Interviewer: The target is a DUF1488 family protein from Bordetella, or possibly one domain of it, with this sequence: MFDETARFSPNPKGVAFAFDDRGGDPCVGWVSVDALAELMGKDLSQSEALAAYEKHFCRIHAIVERKISVSQGSRVFVEDLFGA

The binder is a nanobody, and it starts as: QVQLVESGGGLVRPGGSLRLSCAASGSTLSNYRVGWYRQAPGKQRELVARITPGGGTNYADSVKGRFTISRDNAKNAVYLQMNSLKPEDTAVYYCNALSVLDVPENYWGQGTQVTVSS

The two are predicted to dock like this:
Amino acid sequence: MFDETARFSPNPKGVAFAFDDRGGDPCVGWVSVDALAELMGKDLSQSEALAAYEKHFCRIHAIVERKISVSQGSRVFVEDLFGA
Amino acid sequence: QVQLVESGGGLVRPGGSLRLSCAASGSTLSNYRVGWYRQAPGKQRELVARITPGGGTNYADSVKGRFTISRDNAKNAVYLQMNSLKPEDTAVYYCNALSVLDVPENYWGQGTQVTVSS
């Protein structure tokens, strides 16, 4: 479920966001700009990073939920796109 | 640290109305996503309604058209107006506040009981 709380986070570059997981619990997470760029196939401006998150949030949220379930945190990096 | 206190719950007949309040102390709620969640006995907690810092709202399908979430930053509070209440709305209602600014924050209130019964 997309939530307009998402914002660009500059150091390190990424998008921070909130969502409800599949169990209905509120979560916070973060995805690197590099991971978003990988999903989009191009380098991204700040506004393009927010749009890329909006386009791909279902996959990003699923990765966050998986990582939390195995105690690997709630941050999504490029390598996480290839682990599932 | 933020403390959230829910109030306004109680016993009401089907078709009735209640207004829940979530008041905050320790910080202002203006930069938080605030949500109302409910949990009935033997069921999973579910999102009922939420409001973003920018004023965007979202509702569970089961409450659309009957419930309204609102924010009053001057009173540092968020409200859930519940109209046309049904027995299936019976649950403990919880307030949740999330922030993604600087340091991620996630706070819960203690809950307020809503019972809809004839």

Where do they meet?

Designer: The site is a set of target strands, including R7, A16 to A18, D20 and D25 to V28, with their neighboring loops. Every structure and every effect on binding here is computed, not measured. Residues are numbered sequentially along each chain, without an antibody numbering scheme.

The binder's CDR3 loop lies across these strands, making contact through N96, L98, V100, L101, P104 and N106. Its framework residues Y37 and W108 rest against target P26, while its R33 and R45 form salt bridges with target D20 and D25, respectively.

Interviewer: The first candidate has G to K at position 54, in CDR2. What happens?

Designer: Predicted affinity is about level, so the starting sequence remains the working design. The glycine has no consistent target contact, and the lysine only grazes target E4. Binder T52 gains a hydrogen bond to that glutamate, with no evident benefit.

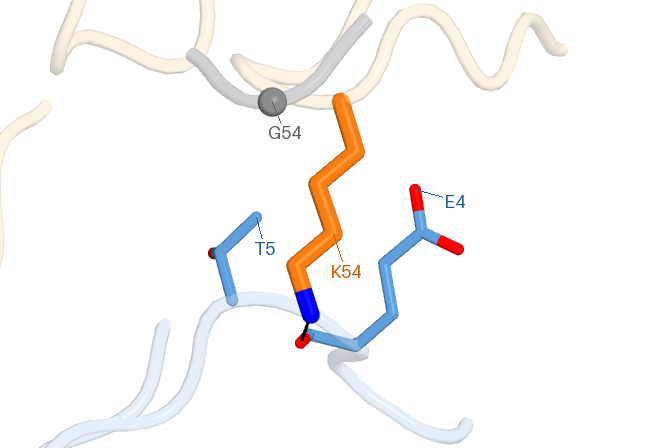
G to K at position 54 near target E4 and T5, with the old residue in gray, the new side chain in orange and target residues in blue. In every panel, a dashed line is a polar contact in that particular model; some don't hold up in repeat predictions, and the text doesn't count them.

Interviewer: What about L to S at position 101, in CDR3?

Designer: It comes out ahead in the prediction and becomes the working design. Leucine lies against target R7, whereas serine hardly reaches it. A small polar residue may suit the neighborhood of this charged arginine better than a bulky hydrophobic one, even though it makes less contact.

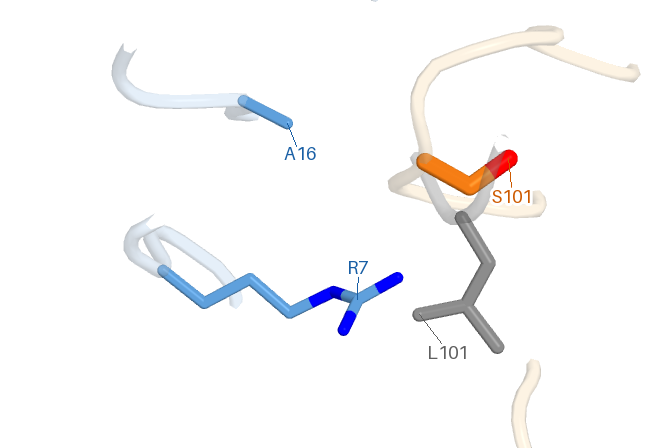
L to S at position 101 beside target R7 and A16, with the old binder overlaid on the new pose.

Interviewer: And T to K at position 52, in CDR2?

Designer: There is no appreciable predicted change, and T52 stays. The threonine sits against target E4 and T5, while the lysine finds no lasting partner. Binder Y37 also loses its hydrogen bond to target D20. These contacts seem to contribute little, and a positive charge near a glutamate does not guarantee a salt bridge.

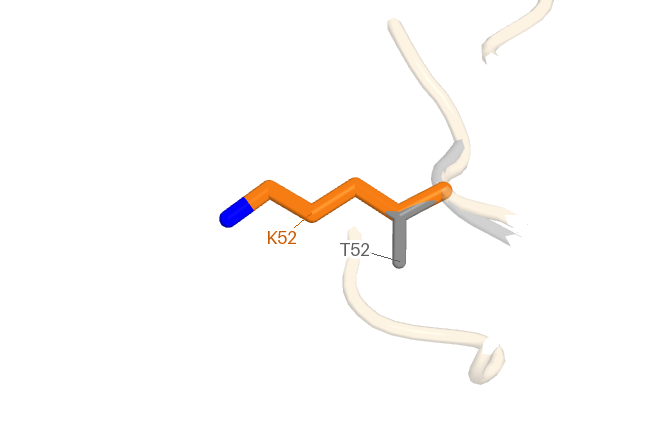
T to K at position 52, with the old binder overlaid on the new pose.

Interviewer: How does R to Q at position 33, in CDR1, fare?

Designer: Predicted affinity rises, and Q33 joins S101 in the working design. Going into this substitution, the arginine forms salt bridges with target D3 and D20. The shorter, neutral glutamine merely brushes target T5 and A18. The hydrogen bond from binder Y37 to target D20 also goes, as does the contact of binder T52 with target T5. These losses do not explain the predicted gain.

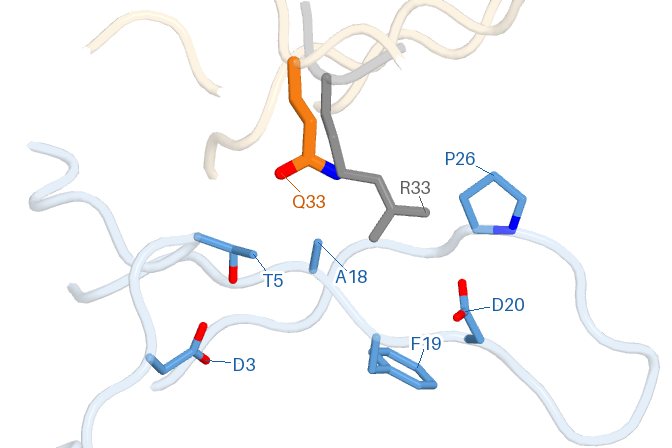
R to Q at position 33, with target residues including D3, T5, A18 and D20.

Interviewer: Suppose CDR3 takes L to D at position 98, S to Y at position 101 and D to E at position 102 together?

Designer: That is a large predicted loss, and none is kept. In the working design, L98 rests on target V28, S101 lightly touches target A16 and V28, and D102 hydrogen-bonds to target S9 while contacting P12. The candidate cannot be placed reliably on the target. A charge beside the hydrophobic valine could be costly, as could the added bulk, but the effects cannot be separated.

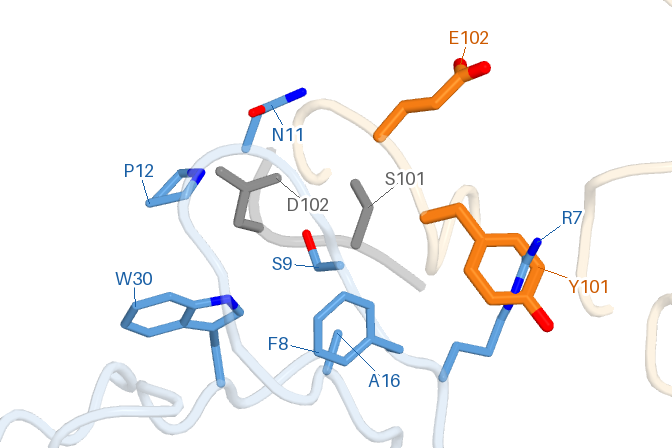
D to E at position 102 and S to Y at position 101, overlaid on the earlier pose near target S9, P12 and A16.

Interviewer: What does G to K at position 54 do now that Q33 and S101 are present?

Designer: Again the prediction hardly moves, so glycine stays. Neither residue holds a contact with the target. Elsewhere, binder T52 gains a hydrogen bond to target E4 and binder V100 reaches target A18, without a net advantage.

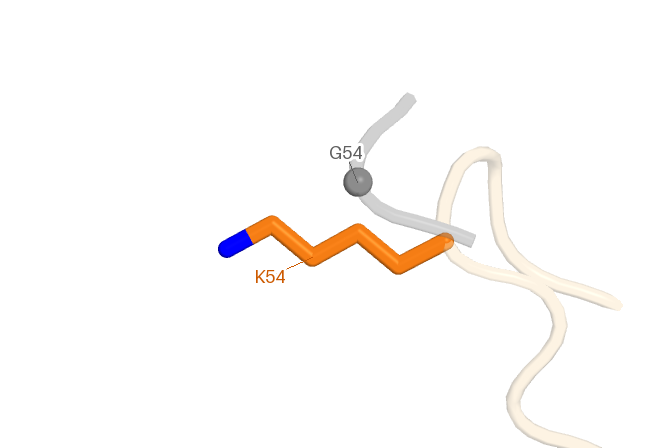
G to K at position 54 of the binder.

Interviewer: What comes of V to D at position 100, in CDR3?

Designer: Predicted affinity falls sharply, and valine is retained. It nestles against target A16, F17 and V28, while the aspartate candidate has no dependable modelled arrangement. A likely reason is that a carboxylate must shed water to sit on this hydrophobic patch and gets little in return.

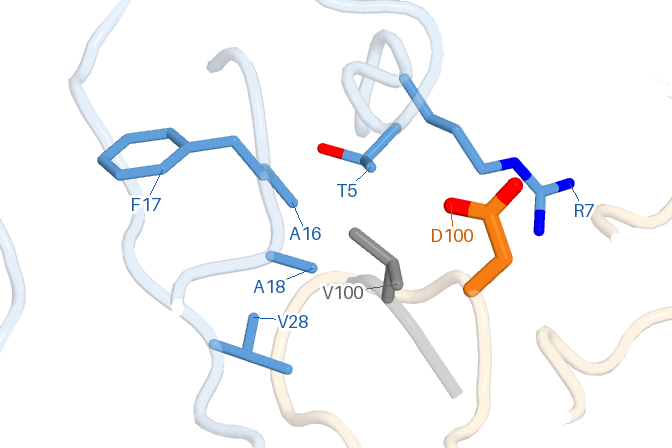
V to D at position 100, overlaid on the earlier pose near target A16, F17 and V28.

Interviewer: Take P to A at position 53 and G to T at position 56, in CDR2, with P to S at position 104, in CDR3. What is the result?

Designer: The candidate comes out far behind in the prediction and is dropped. Alanine loses the faint contact of P53 with target R7. Threonine lies against target E4 and hydrogen-bonds to it, where glycine only skims it. Serine keeps the contact of P104 with target V28. The contacts do not account for so large a loss. Removing the prolines may loosen the loops, but no substitution is isolated here.

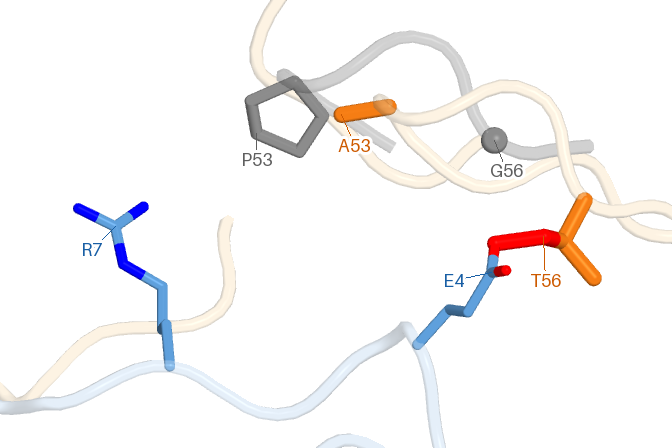
G to T at position 56 and P to A at position 53, with target E4 and R7.

Interviewer: And V to Y at position 100?

Designer: It is a far poorer predicted binder, so V100 stays. The fit of valine against target A16, F17 and V28 gives way to an uncertain placement of the whole binder. Tyrosine is uncharged, which suggests that size matters here as well as charge: its rigid ring may not fit against the strands.

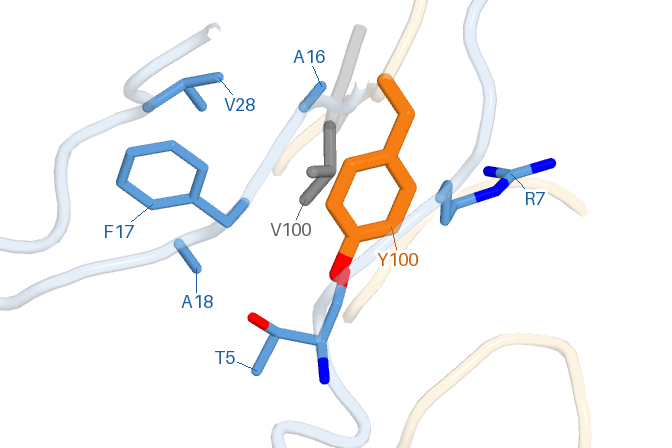
V to Y at position 100, overlaid on the earlier pose near target R7, A16, F17 and V28.

Interviewer: How about S to F at position 101?

Designer: Predicted affinity is lower, and serine is kept. Its light contacts with target A16 and V28 are replaced by a glancing one between phenylalanine and target R7. Binder T52 and the backbone of G54 gain hydrogen bonds to target E4, and binder L98 reaches target A18, but these do not compensate. As with leucine, a large hydrophobic side chain seems poorly suited here.

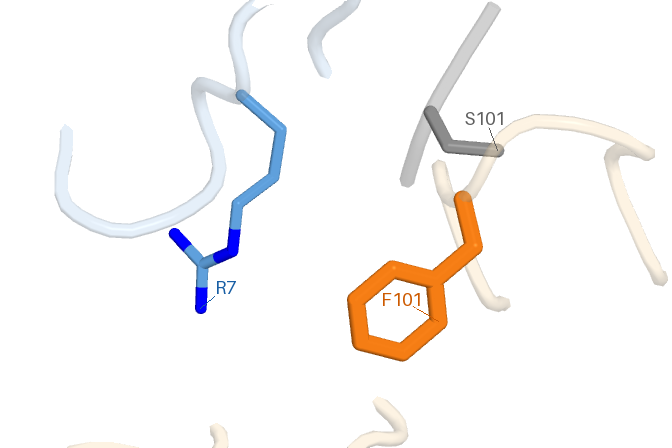
S to F at position 101 beside target R7, with the old binder overlaid on the new pose.

Interviewer: What happens with G to K at position 54, L to T at position 98 and V to Q at position 100 together?

Designer: They bring a predicted gain, and all three enter the working design. Position 54 still has no stable target contact. T98 touches target P26 as well as V28, which the leucine already contacts. Q100 gives up valine's contact with target V28, keeps A16 and F17, and adds R7. It also hydrogen-bonds to the backbone of target T5 and A16, and through its own backbone to R7.

The binder shifts on the target, bringing its P104 against target G29 and R75 and its W108 against target D25, while its T52 leaves target E4. Glutamine is neutral, flexible and slimmer than tyrosine, so it may satisfy backbone groups without the costs of a charge or a ring. Still, the credit belongs to the combination.

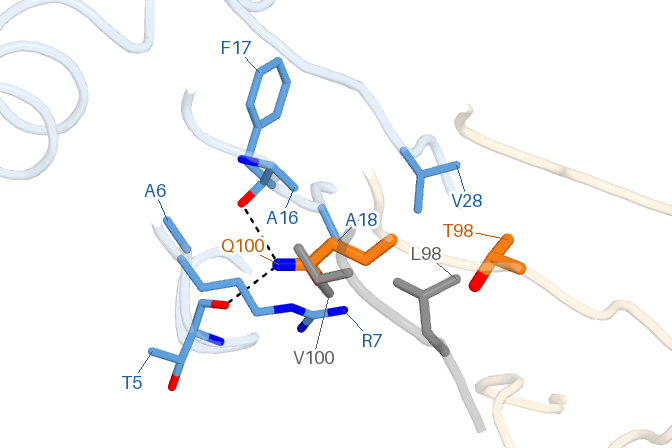
V to Q at position 100 and L to T at position 98, with target residues including T5, R7, A16, F17 and V28.

Interviewer: Further along CDR3, what does N to D at position 106 do?

Designer: Predicted affinity falls steeply, so N106 remains. The asparagine hydrogen-bonds to the backbone of target P26, and with aspartate no trustworthy complex emerges. The two have nearly the same shape, but only the amide can donate a hydrogen bond, which a proline's backbone carbonyl needs. Losing that donor is a plausible cause.

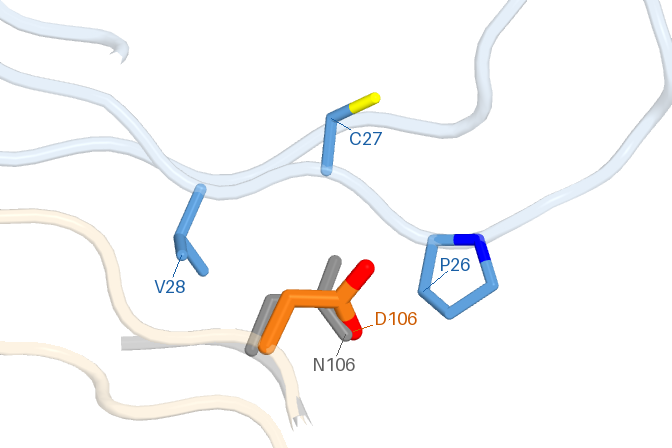
N to D at position 106, overlaid on the earlier pose beside target P26, C27 and V28.

Interviewer: And S to G at position 99, P to N at position 104 and E to N at position 105, all in CDR3?

Designer: This is a much poorer predicted binder, and the working design is unchanged. Binder S99 and E105 only brush target V28, while P104 sits against target V28, G29 and R75. The new contacts are too uncertain to read. Adding a glycine while removing a proline may make the loop too flexible, though any of the three could be responsible.

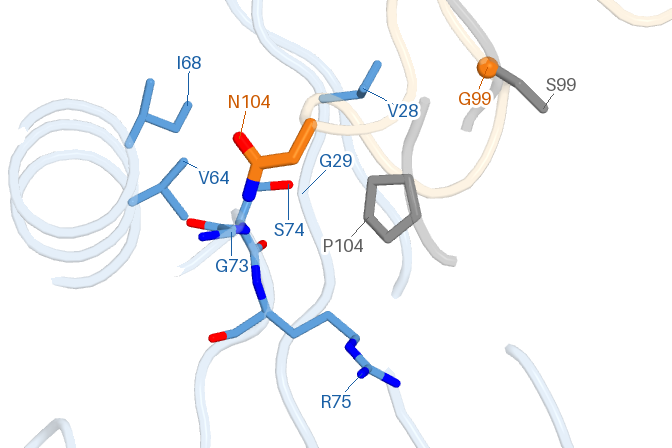
P to N at position 104 and S to G at position 99, overlaid on the earlier pose near target V28, G29 and R75.

Interviewer: What about N to S at position 106?

Designer: It comes out far behind in the prediction and is set aside. The binder has no convincing placement, so there is no sign that the bond to the target P26 backbone survives. Serine can donate a hydrogen bond, but it may be too short to reach.

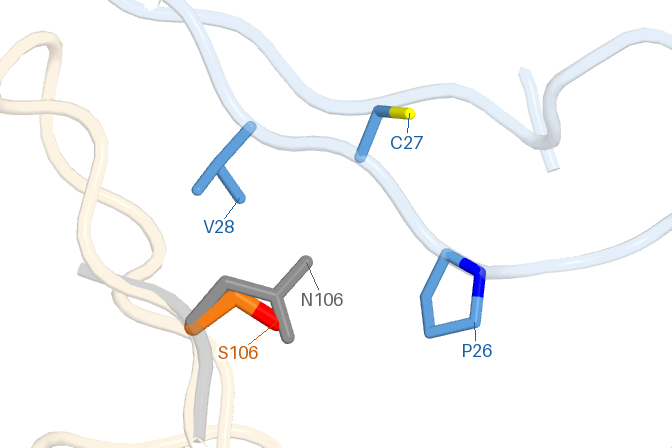
N to S at position 106, overlaid on the earlier pose beside target P26, C27 and V28.

Interviewer: How does R to K at position 50, in CDR2, fare with S to G at position 101 and D to E at position 102?

Designer: Predicted affinity is much lower, and none carries forward. In the working design, R50 rests on target M1 and forms a salt bridge with target D20. Binder S101 skims target A16, G29 and W30, and binder D102 lies against target P12 and W30. The candidate's position on the target is unresolved. All charges are preserved, so side-chain geometry or loop flexibility probably matters, but no single substitution can be blamed.

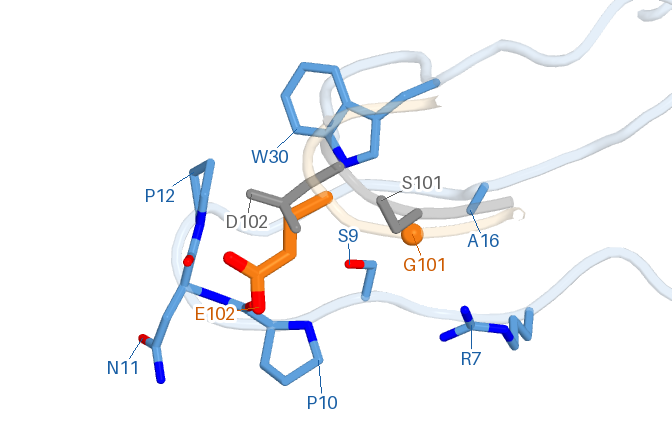
D to E at position 102 and S to G at position 101, with target residues including P12, A16 and W30.

Interviewer: What follows from S to D at position 99?

Designer: A large predicted loss, so serine stays. It makes only a marginal contact with target V28, yet the aspartate candidate has no reliable fit. That contact does not explain the result; the charge might disturb the loop that positions binder T98 and Q100.

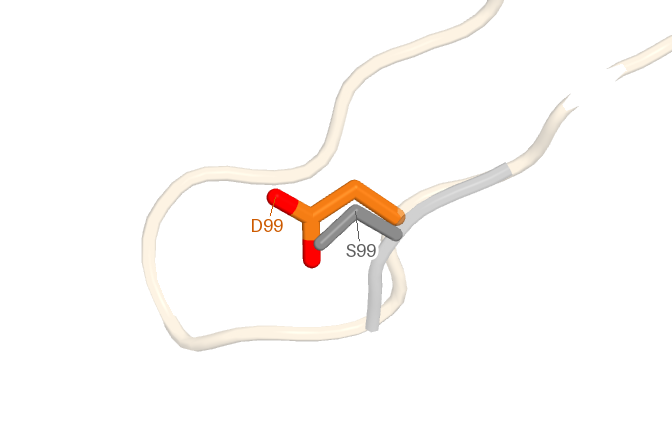
S to D at position 99, overlaid on the earlier pose.

Interviewer: And N to H at position 106?

Designer: Predicted affinity falls a long way, and asparagine is kept. Its hydrogen bond to the target P26 backbone has no identifiable replacement, because the modelled complex becomes uncertain. Histidine can be a donor too, but its ring probably presents that donor at an unsuitable distance or angle.

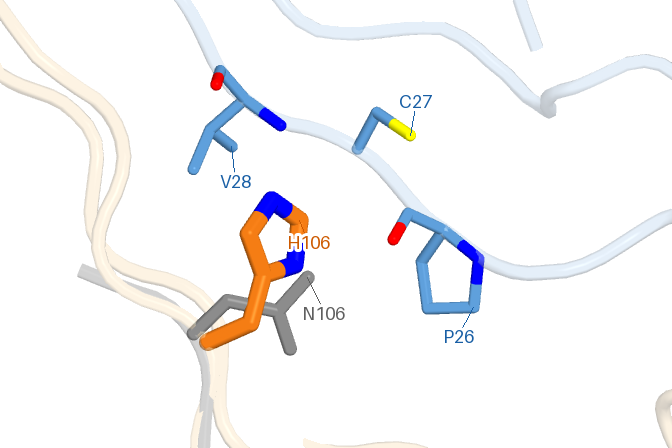
N to H at position 106, overlaid on the earlier pose beside target P26, C27 and V28.

Interviewer: What does D to G at position 102 do?

Designer: It causes a heavy predicted loss and is not adopted. The aspartate rests against target P12 and W30, whereas the glycine candidate cannot be positioned with confidence. Removing the side chain may both sacrifice those contacts and loosen CDR3.

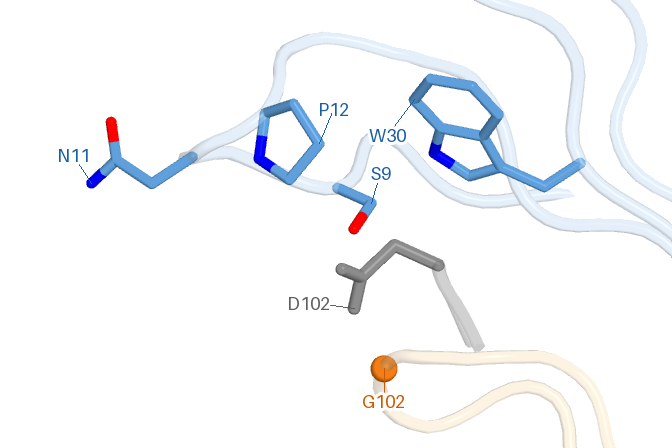
D to G at position 102, overlaid on the earlier pose near target S9, N11, P12 and W30.

Interviewer: Which design is best overall?

Designer: The one with R to Q at position 33, G to K at position 54, L to T at position 98, V to Q at position 100 and L to S at position 101. It is a far better predicted binder than the start, with moderate confidence in its modelled interface.

Its sequence is: QVQLVESGGGLVRPGGSLRLSCAASGSTLSNYQVGWYRQAPGKQRELVARITPKGGTNYADSVKGRFTISRDNAKNAVYLQMNSLKPEDTAVYYCNATSQSDVPENYWGQGTQVTVSS

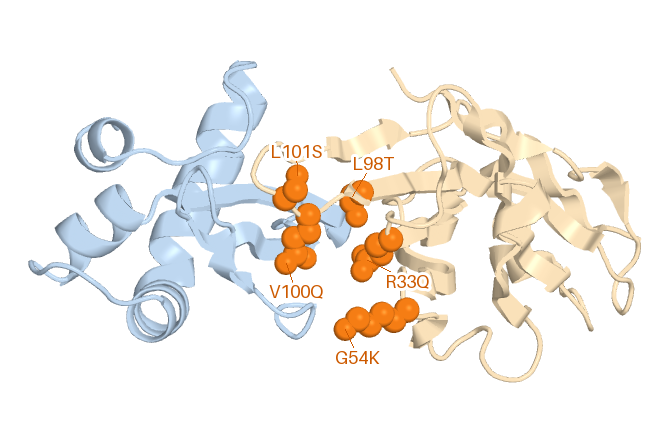
The whole final complex, with the target in pale blue, the binder in pale orange and side chains that differ from the start as orange spheres.

Interviewer: So what does this target want from a binder?

Designer: The predictions favor a CDR3 that lies against the target's strands and hydrogen-bonds to their backbone. Binder position 106 favors asparagine, bonded to target P26, over aspartate, serine or histidine. Position 100 favors a neutral side chain of moderate size by target A16 and F17, with glutamine doing best in combination with T98 and K54. Serine suits position 101, aspartate suits 102, and glutamine is preferred to arginine at 33 for reasons the contacts leave open.

Around these, the best design keeps P104 against target V28, G29 and R75, Y37 and W108 against target P26, and R45 and R50 paired with target D25 and D20, though none of these is varied alone. The predictions argue against aspartate at binder position 99 or 100, tyrosine at 100, bulky hydrophobic residues at 101 and glycine at 102. More tentatively, they also argue against replacing the loop prolines.